Mutating a minibinder against a nucleotide pyrophosphohydrolase

The target, a Lactobacillaceae nucleotide pyrophosphohydrolase or possibly one domain of it: MSTETEKVIADLIAFRDQRQWQDFHTLTNLSRALGLEASEVEKIFLWKENDQALTQQDKTELKFELADVLTYAYYMCEKLKVDPNEIVEAKLAQNKKRHWQFEQKRGTK

The 67-residue starting binder: NDEDSNLAQAIWVVVNHRLRKLRRHGKISAETYDRLSDKSVDILKKTKDARIAVILLGEILSELRKI

Predicted structure:
Amino acid sequence: MSTETEKVIADLIAFRDQRQWQDFHTLTNLSRALGLEASEVEKIFLWKENDQALTQQDKTELKFELADVLTYAYYMCEKLKVDPNEIVEAKLAQNKKRHWQFEQKRGTK
Amino acid sequence: NDEDSNLAQAIWVVVNHRLRKLRRHGKISAETYDRLSDKSVDILKKTKDARIAVILLGEILSELRKI
């Protein structure tokens, strides 16, 4: 895990502990919080025709809600004792392998 | 019971989420945020009957949705 990622996770843990939330940061509760934050991201676009309709205020709000999504994903990664970048790269490699296998099954055009 | 305890924690997650959004958007003061956040934690930690915790947290959530 990179030094930068380690620092972010340590800062998040210190914030959790300062608020006395340790006992409530179960994977179940964190997944609920993650879902709530993901819906906040979607709500920014609810009445937007396209990306060009986004104001600067919308982009600032999007940045903050994306940070909240990443925050809860990082809390879950810490509980699982995994590096968030490593699991993304591993899954990406797996997805690339599945794509090649799927194309081979479709008759190798 | 375990179902009521799980529900109380689920409601707390929603309360905590709503408090964080209201505070970030300037809809409540830092003092109000701290007071309600601390109250919600105290309800989970100190309320022996999970059914009562569900009711108390639900009342906080209802108030927050009016803002």

The target's mostly helical site ran from R19, Q20, W21 and F24, past N29, R32, A33 and L36, to an acidic patch of E37, E40, E61, E65 and D68, with F64 and Y72 nearby. The binder's first helix lay along this site, and its second met the R19 to F24 stretch. All structures and binding effects here were computed, not measured. Each round mutated the baseline, the best binder so far.

1. Q to Y at position 9 and H to R at position 25 replaced hydrogen-bond partners of target N29 and E61, respectively. The variant was predicted to attach less firmly. It had no reliable pose, so whether arginine could reach the acidic patch remained unknown.

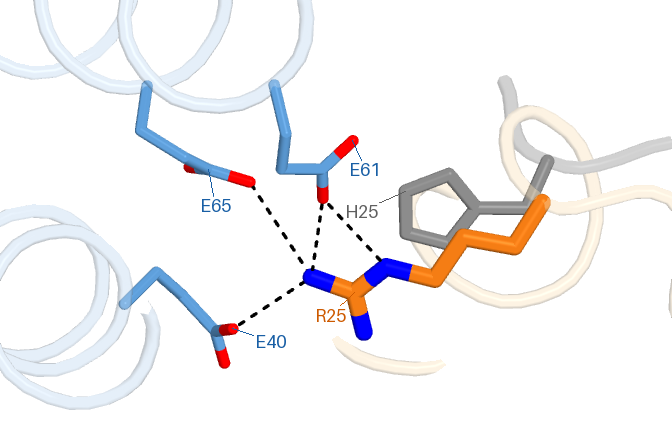
H to R at position 25 near target E40, E61 and E65, with the old side chain gray, the new orange and target residues blue. Each close-up shows one of several predicted models, with close polar atoms joined by dashes; the text follows the consensus of the predictions, so the two can differ.

2. H to L at position 17 and K to F at position 21 came next. The histidine had contacted target L36 and hydrogen-bonded to E37 and E40; the lysine had formed salt bridges with E37, E65 and D68. The modelled interface was much less stable. No convincing pose emerged, perhaps because hydrophobic side chains cannot satisfy buried carboxylates.

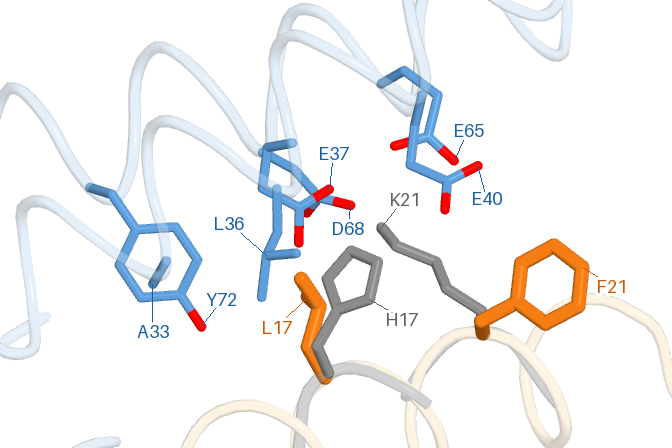
H to L at 17 and K to F at 21, overlaid on the earlier pose, with target L36, E37, E40, E65 and D68.

3. A to L at position 10 and W to L at position 12 altered residues resting on target R32 and on W21 and F24, respectively. The pair was predicted to be detrimental. Placement became uncertain; leucine may have been a poor substitute for tryptophan's broad ring.

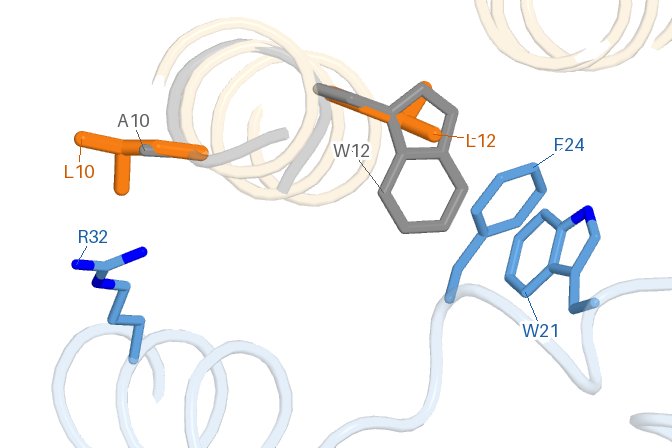
A to L at 10 and W to L at 12, with target W21, F24 and R32.

4. Q to Y at position 9 returned with V to N at position 41, affecting the hydrogen bond to target N29 and valine's contact with F24. Predicted binding was impaired relative to the baseline. The pose was unresolved, but polar asparagine plausibly suited an aromatic neighbour less well.

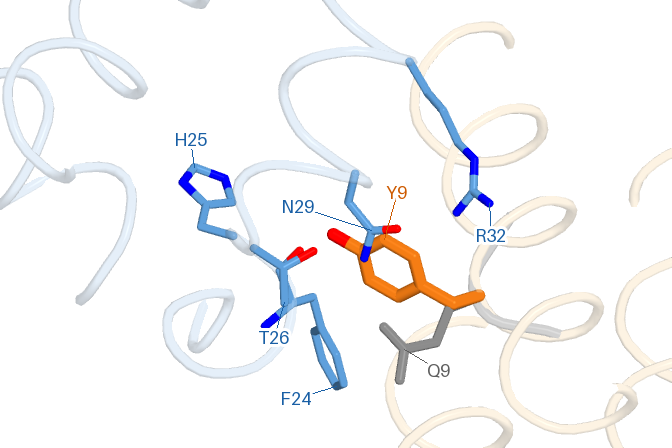
Q to Y at 9, overlaid on the earlier pose, with target F24, N29 and R32.

5. N to S at position 6 and S to A at position 37 changed residues that had only grazed the target, at R32 and at R19 and W21, respectively. Much better binding was predicted, and both mutations entered the baseline. Binder S6 made no consistent contact and A37 just brushed target R19, but binder D38 gained a salt bridge to R19 and V41 reached target W21. Alanine favors helices and may have helped seat the second helix, though neither mutation was tested alone.

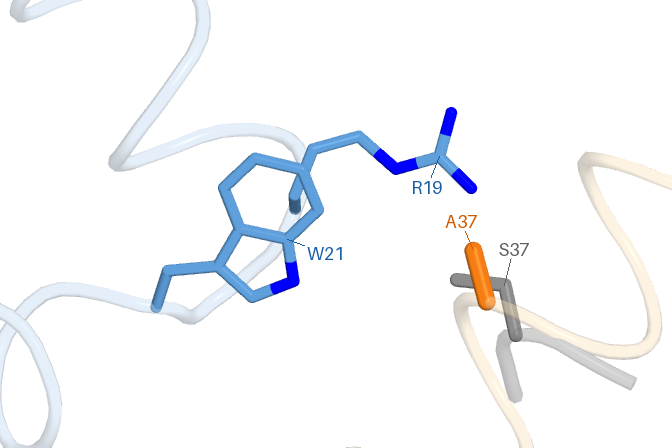
S to A at 37, with target R19 and W21.

6. Q to P at position 9 and R to T at position 20 removed a glutamine touching target F24 and N29 and an arginine paired with E37 and D68. The binder was expected to attach far less firmly. It found no dependable pose. Proline disrupts helices and threonine lacks charge, so either could have been responsible.

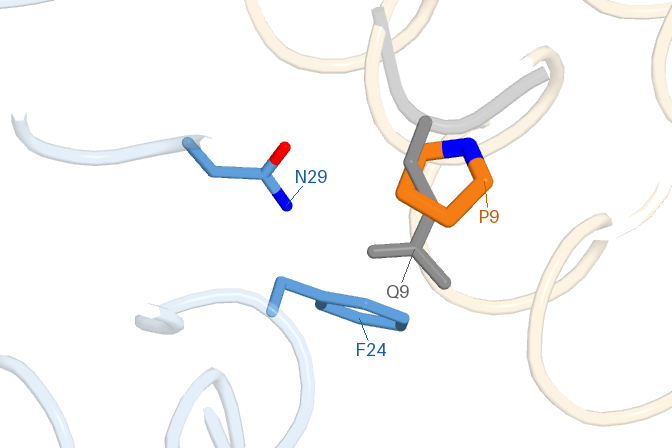
Q to P at 9, with target F24 and N29.

7. Y to F at position 33 and L to R at position 44 changed a tyrosine skimming target R19 and W21 and a leucine against F24. The computed interface was considerably less stable. Binder F33 still skimmed R19 and R44 still met target F24, but binder V41 lost target W21. A charge in this hydrophobic cluster may have unsettled it.

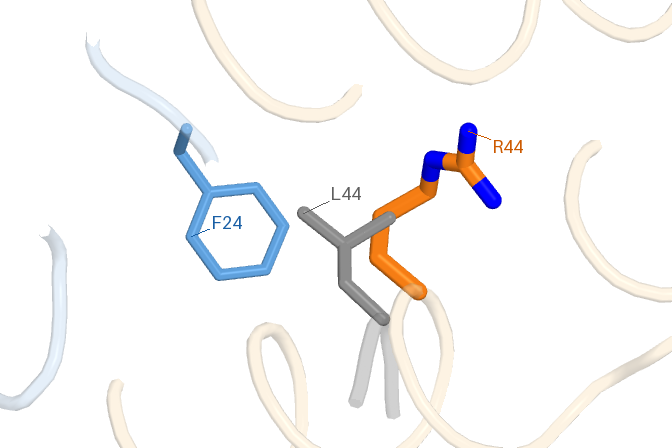
L to R at 44, with target F24.

8. Q to F at position 9 and V to Q at position 41 replaced contacts with target F24 and N29, and with W21 and F24, respectively. This was predicted to be highly detrimental. No trustworthy pose remained. As in round 4, a lost hydrogen bond and a polar group beside aromatic rings were both possible causes.

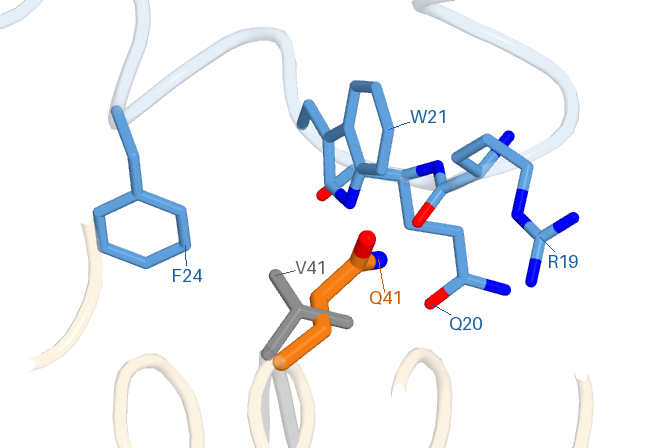
V to Q at 41, overlaid on the earlier pose, with target W21 and F24.

9. Y to W at position 33 and K to I at position 45 changed the tyrosine near target R19 and W21 and a lysine that touched F24 and hydrogen-bonded to Q20. Predicted binding was essentially unchanged, and the baseline stayed. Tryptophan settled against R19 and W21, while isoleucine kept only F24. Added packing may have offset the lost hydrogen bond, or neither mattered much.

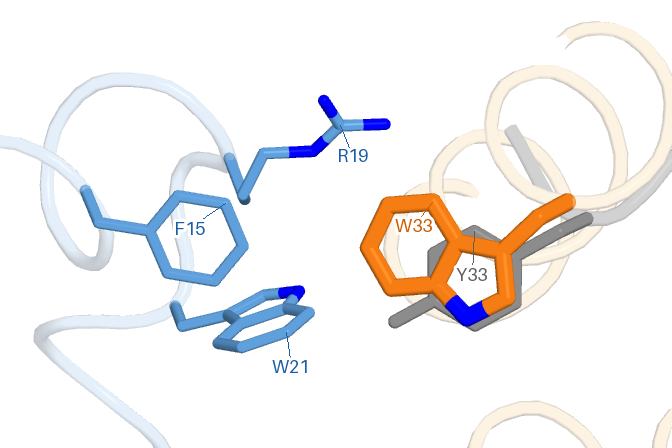
Y to W at 33, with target F15, R19 and W21.

10. Y to W at position 33 recurred with D to Y at position 34, where aspartate had formed a salt bridge with target R19. Much worse binding was the forecast. The pose became uncertain. Since the tryptophan had been tolerated in round 9, losing the aspartate was the likelier cause.

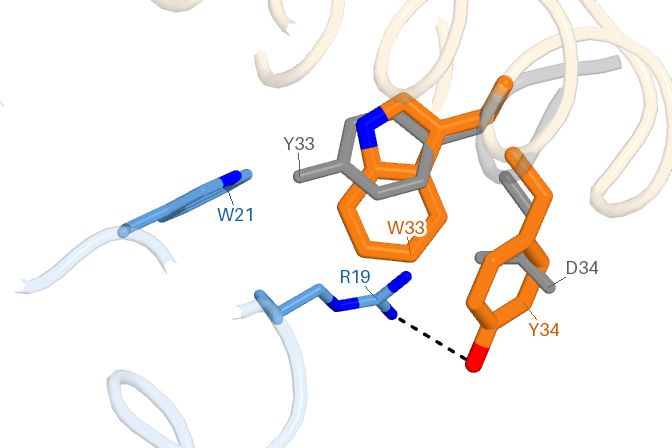
Y to W at 33 and D to Y at 34, with target R19 and W21.

11. N to G at position 16 and K to V at position 45 replaced residues touching target W21, and Q20 and F24, respectively. The variant was predicted to hold less firmly. Valine retained F24, much as isoleucine had, but glycine made no lasting contact. Suspicion therefore fell on glycine, which also loosens helices.

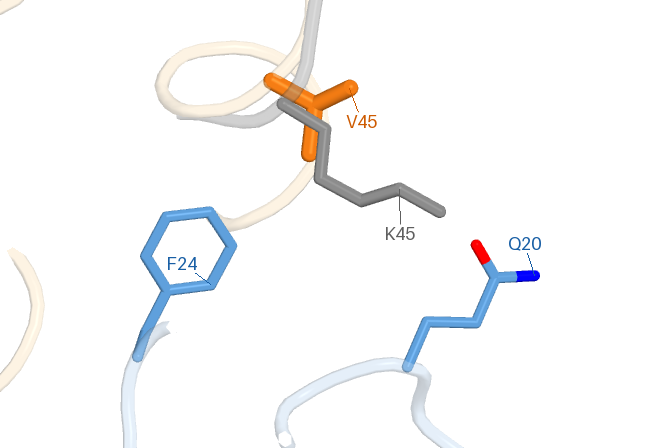
K to V at 45, with target Q20 and F24.

12. R to W at position 24 and Y to H at position 33 changed an arginine that paired with target E61 and lay against F64, and the tyrosine near R19 and W21. The modelled interface was far less stable. No clear pose survived, possibly because tryptophan could not replace the salt bridge.

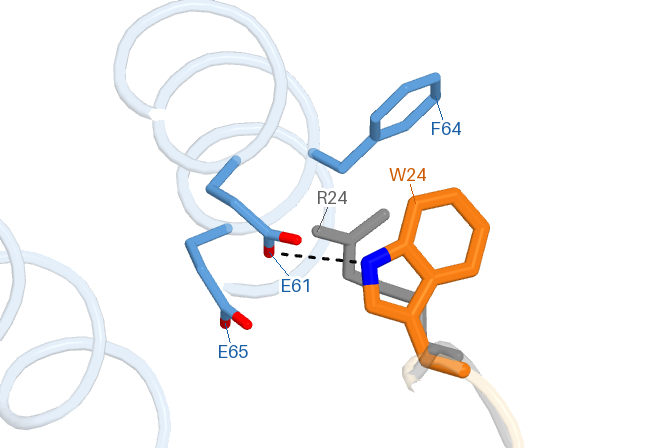
R to W at 24, with target E61, F64 and E65.

13. W to Y at position 12 and D to N at position 38 altered the ring against target W21 and F24 and the acid paired with R19. These conservative swaps were predicted to be very detrimental. The binder could not be reliably placed; the smaller ring, the missing charge or both may have mattered.

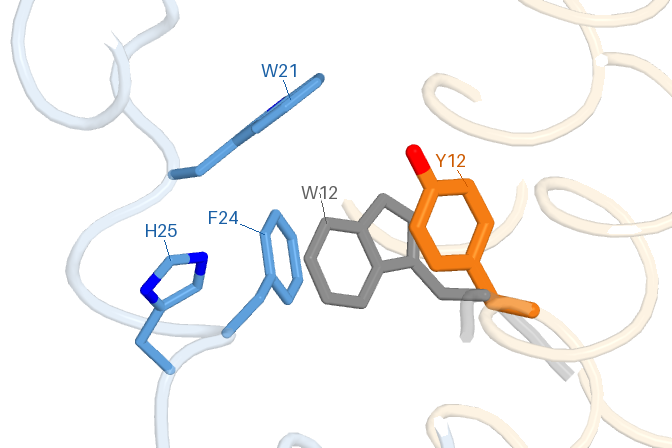
W to Y at 12, with target W21, F24 and H25.

14. N to I at position 16 and R to K at position 20 changed the asparagine against target W21 and the arginine bridging E37 and D68. Predicted binding improved, and both mutations joined the baseline. Isoleucine kept W21, plausibly offering it a better hydrophobic surface. Lysine kept both salt bridges and restored a hydrogen bond to target Y72 seen in the starting design, while binder H17 regained packing against target E37. The mutations' shares could not be separated.

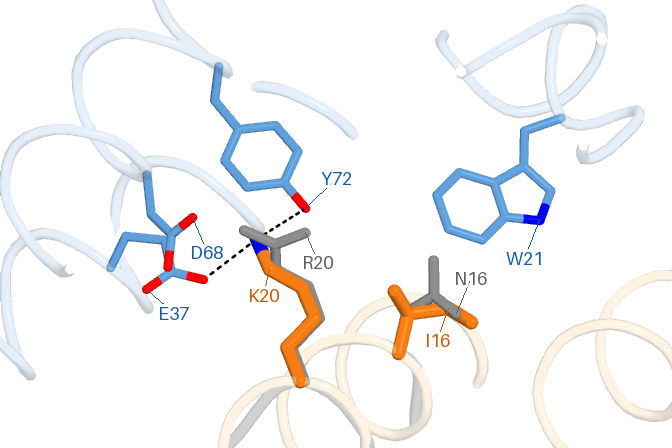
N to I at 16 and R to K at 20, with target W21, E37, D68 and Y72.

15. R to H at position 24 and A to L at position 37 replaced an arginine now bridging target E61, E65 and D68 and an alanine just touching R19 and W21. Far weaker binding was expected. The pose was indeterminate. Histidine is shorter and usually neutral, and leucine may have crowded a tight spot.

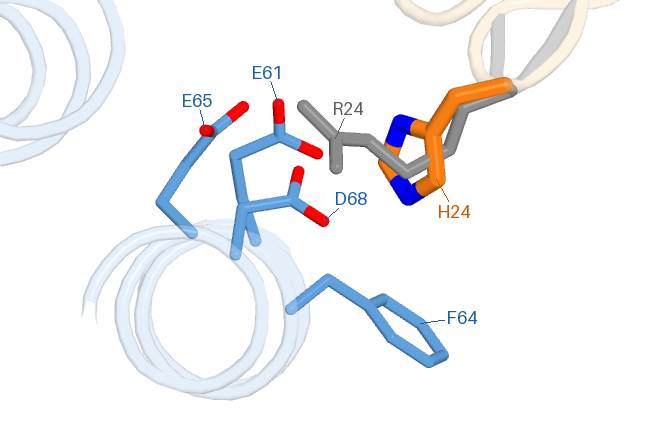
R to H at 24, overlaid on the earlier pose, with target E61, F64, E65 and D68.

16. A to L at position 10 and K to A at position 21 changed the alanine against target R32 and the lysine bridging E37, E65 and D68. The binder was predicted to attach much less firmly. Leucine kept R32, but the new alanine made no stable contact and binder H17 lost its packing on target E37. The missing salt bridges were the likeliest explanation.

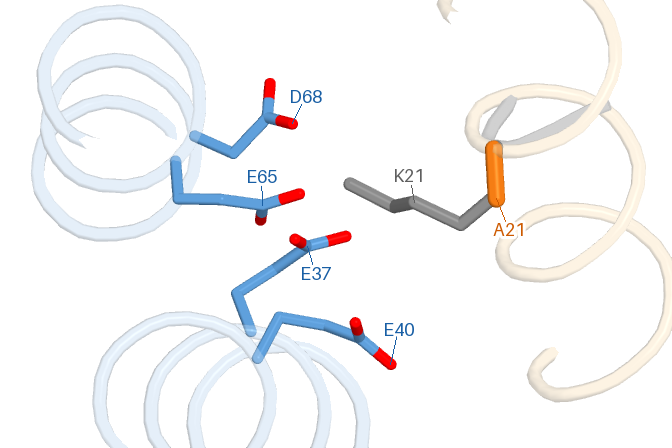
K to A at 21, with target E37, E40, E65 and D68.

17. K to P at position 21 and R to M at position 24 removed two charges that together engaged target E37, E61, E65 and D68. The computed interface was markedly less stable. No credible pose appeared; proline may have compounded the charge loss by distorting the helix.

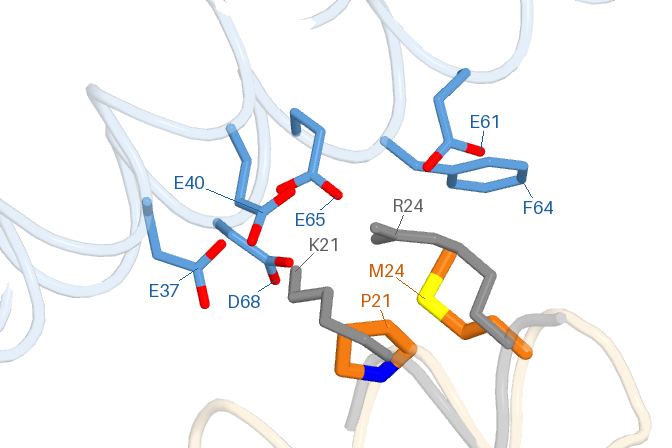
K to P at 21 and R to M at 24, overlaid on the earlier pose, with target E37, E61, E65 and D68.

18. A to K at position 10 and K to Y at position 21 revisited the contacts with target R32 and the acidic patch. This was predicted to be strongly detrimental. The new lysine still met R32, despite their like charges, while tyrosine found no steady partner. As in round 16, this suggested that position 21 needed its charge.

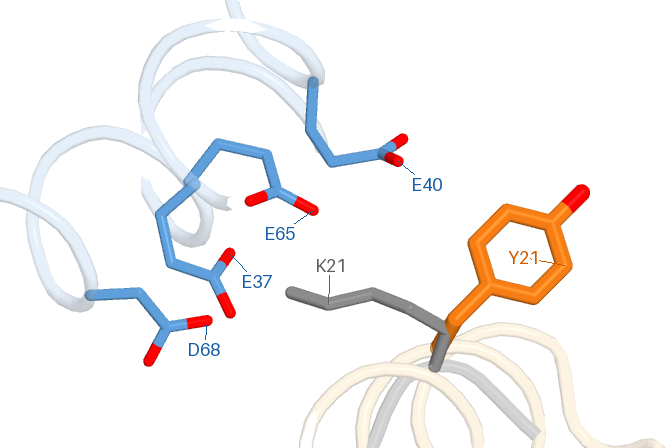
K to Y at 21, with target E37, E40, E65 and D68.

19. H to K at position 17 and R to M at position 24 replaced hydrogen bonds to target E37 and E40 and salt bridges to E61, E65 and D68. Predicted binding was severely impaired. Methionine kept only target F64. The new lysine paired with E37 and E65, while binder K21 lost both and paired with E40. The lysines may have competed for partners, leaving the arginine's loss uncompensated.

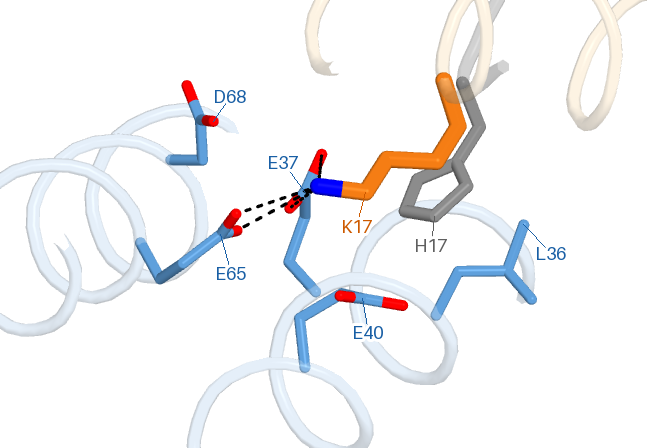
H to K at 17, with target L36, E37, E40, E65 and D68.

The best design combined the mutations of rounds 5 and 14. It had a confidently modelled interface and far better predicted binding than the start: NDEDSSLAQAIWVVVIHRLKKLRRHGKISAETYDRLADKSVDILKKTKDARIAVILLGEILSELRKI

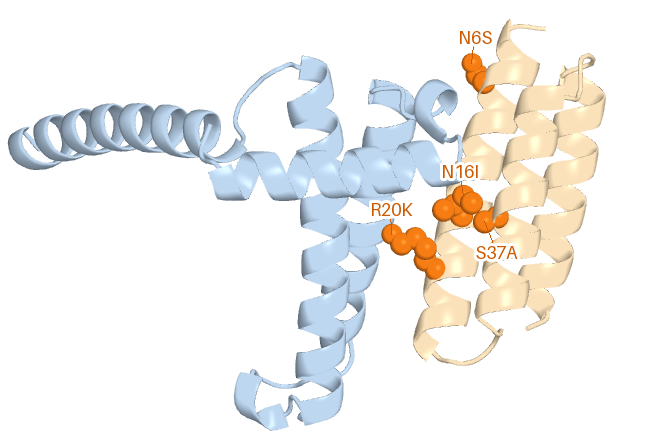
The final complex, with target pale blue, binder pale orange and side chains differing from the start as orange spheres.

Because mutations came in pairs, the lessons for single positions remained inferences. At the target's acidic patch, the predictions favored long, positive binder side chains, K20, K21 and R24, alongside a hydrogen-bonding H17. Against target W21 and F24, they favored the binder's large aromatic W12 and aliphatic I16, V41 and L44. Target R19 was best served by binder D34 and D38, with a small alanine at 37, and target N29 by the hydrogen bond from binder Q9. Binder positions 33 and 45 showed some latitude.

The predictions argued against removing charges that faced the acidic patch or target R19, putting polar residues at binder positions 41 and 44, shrinking binder W12, and introducing proline or glycine into the first helix.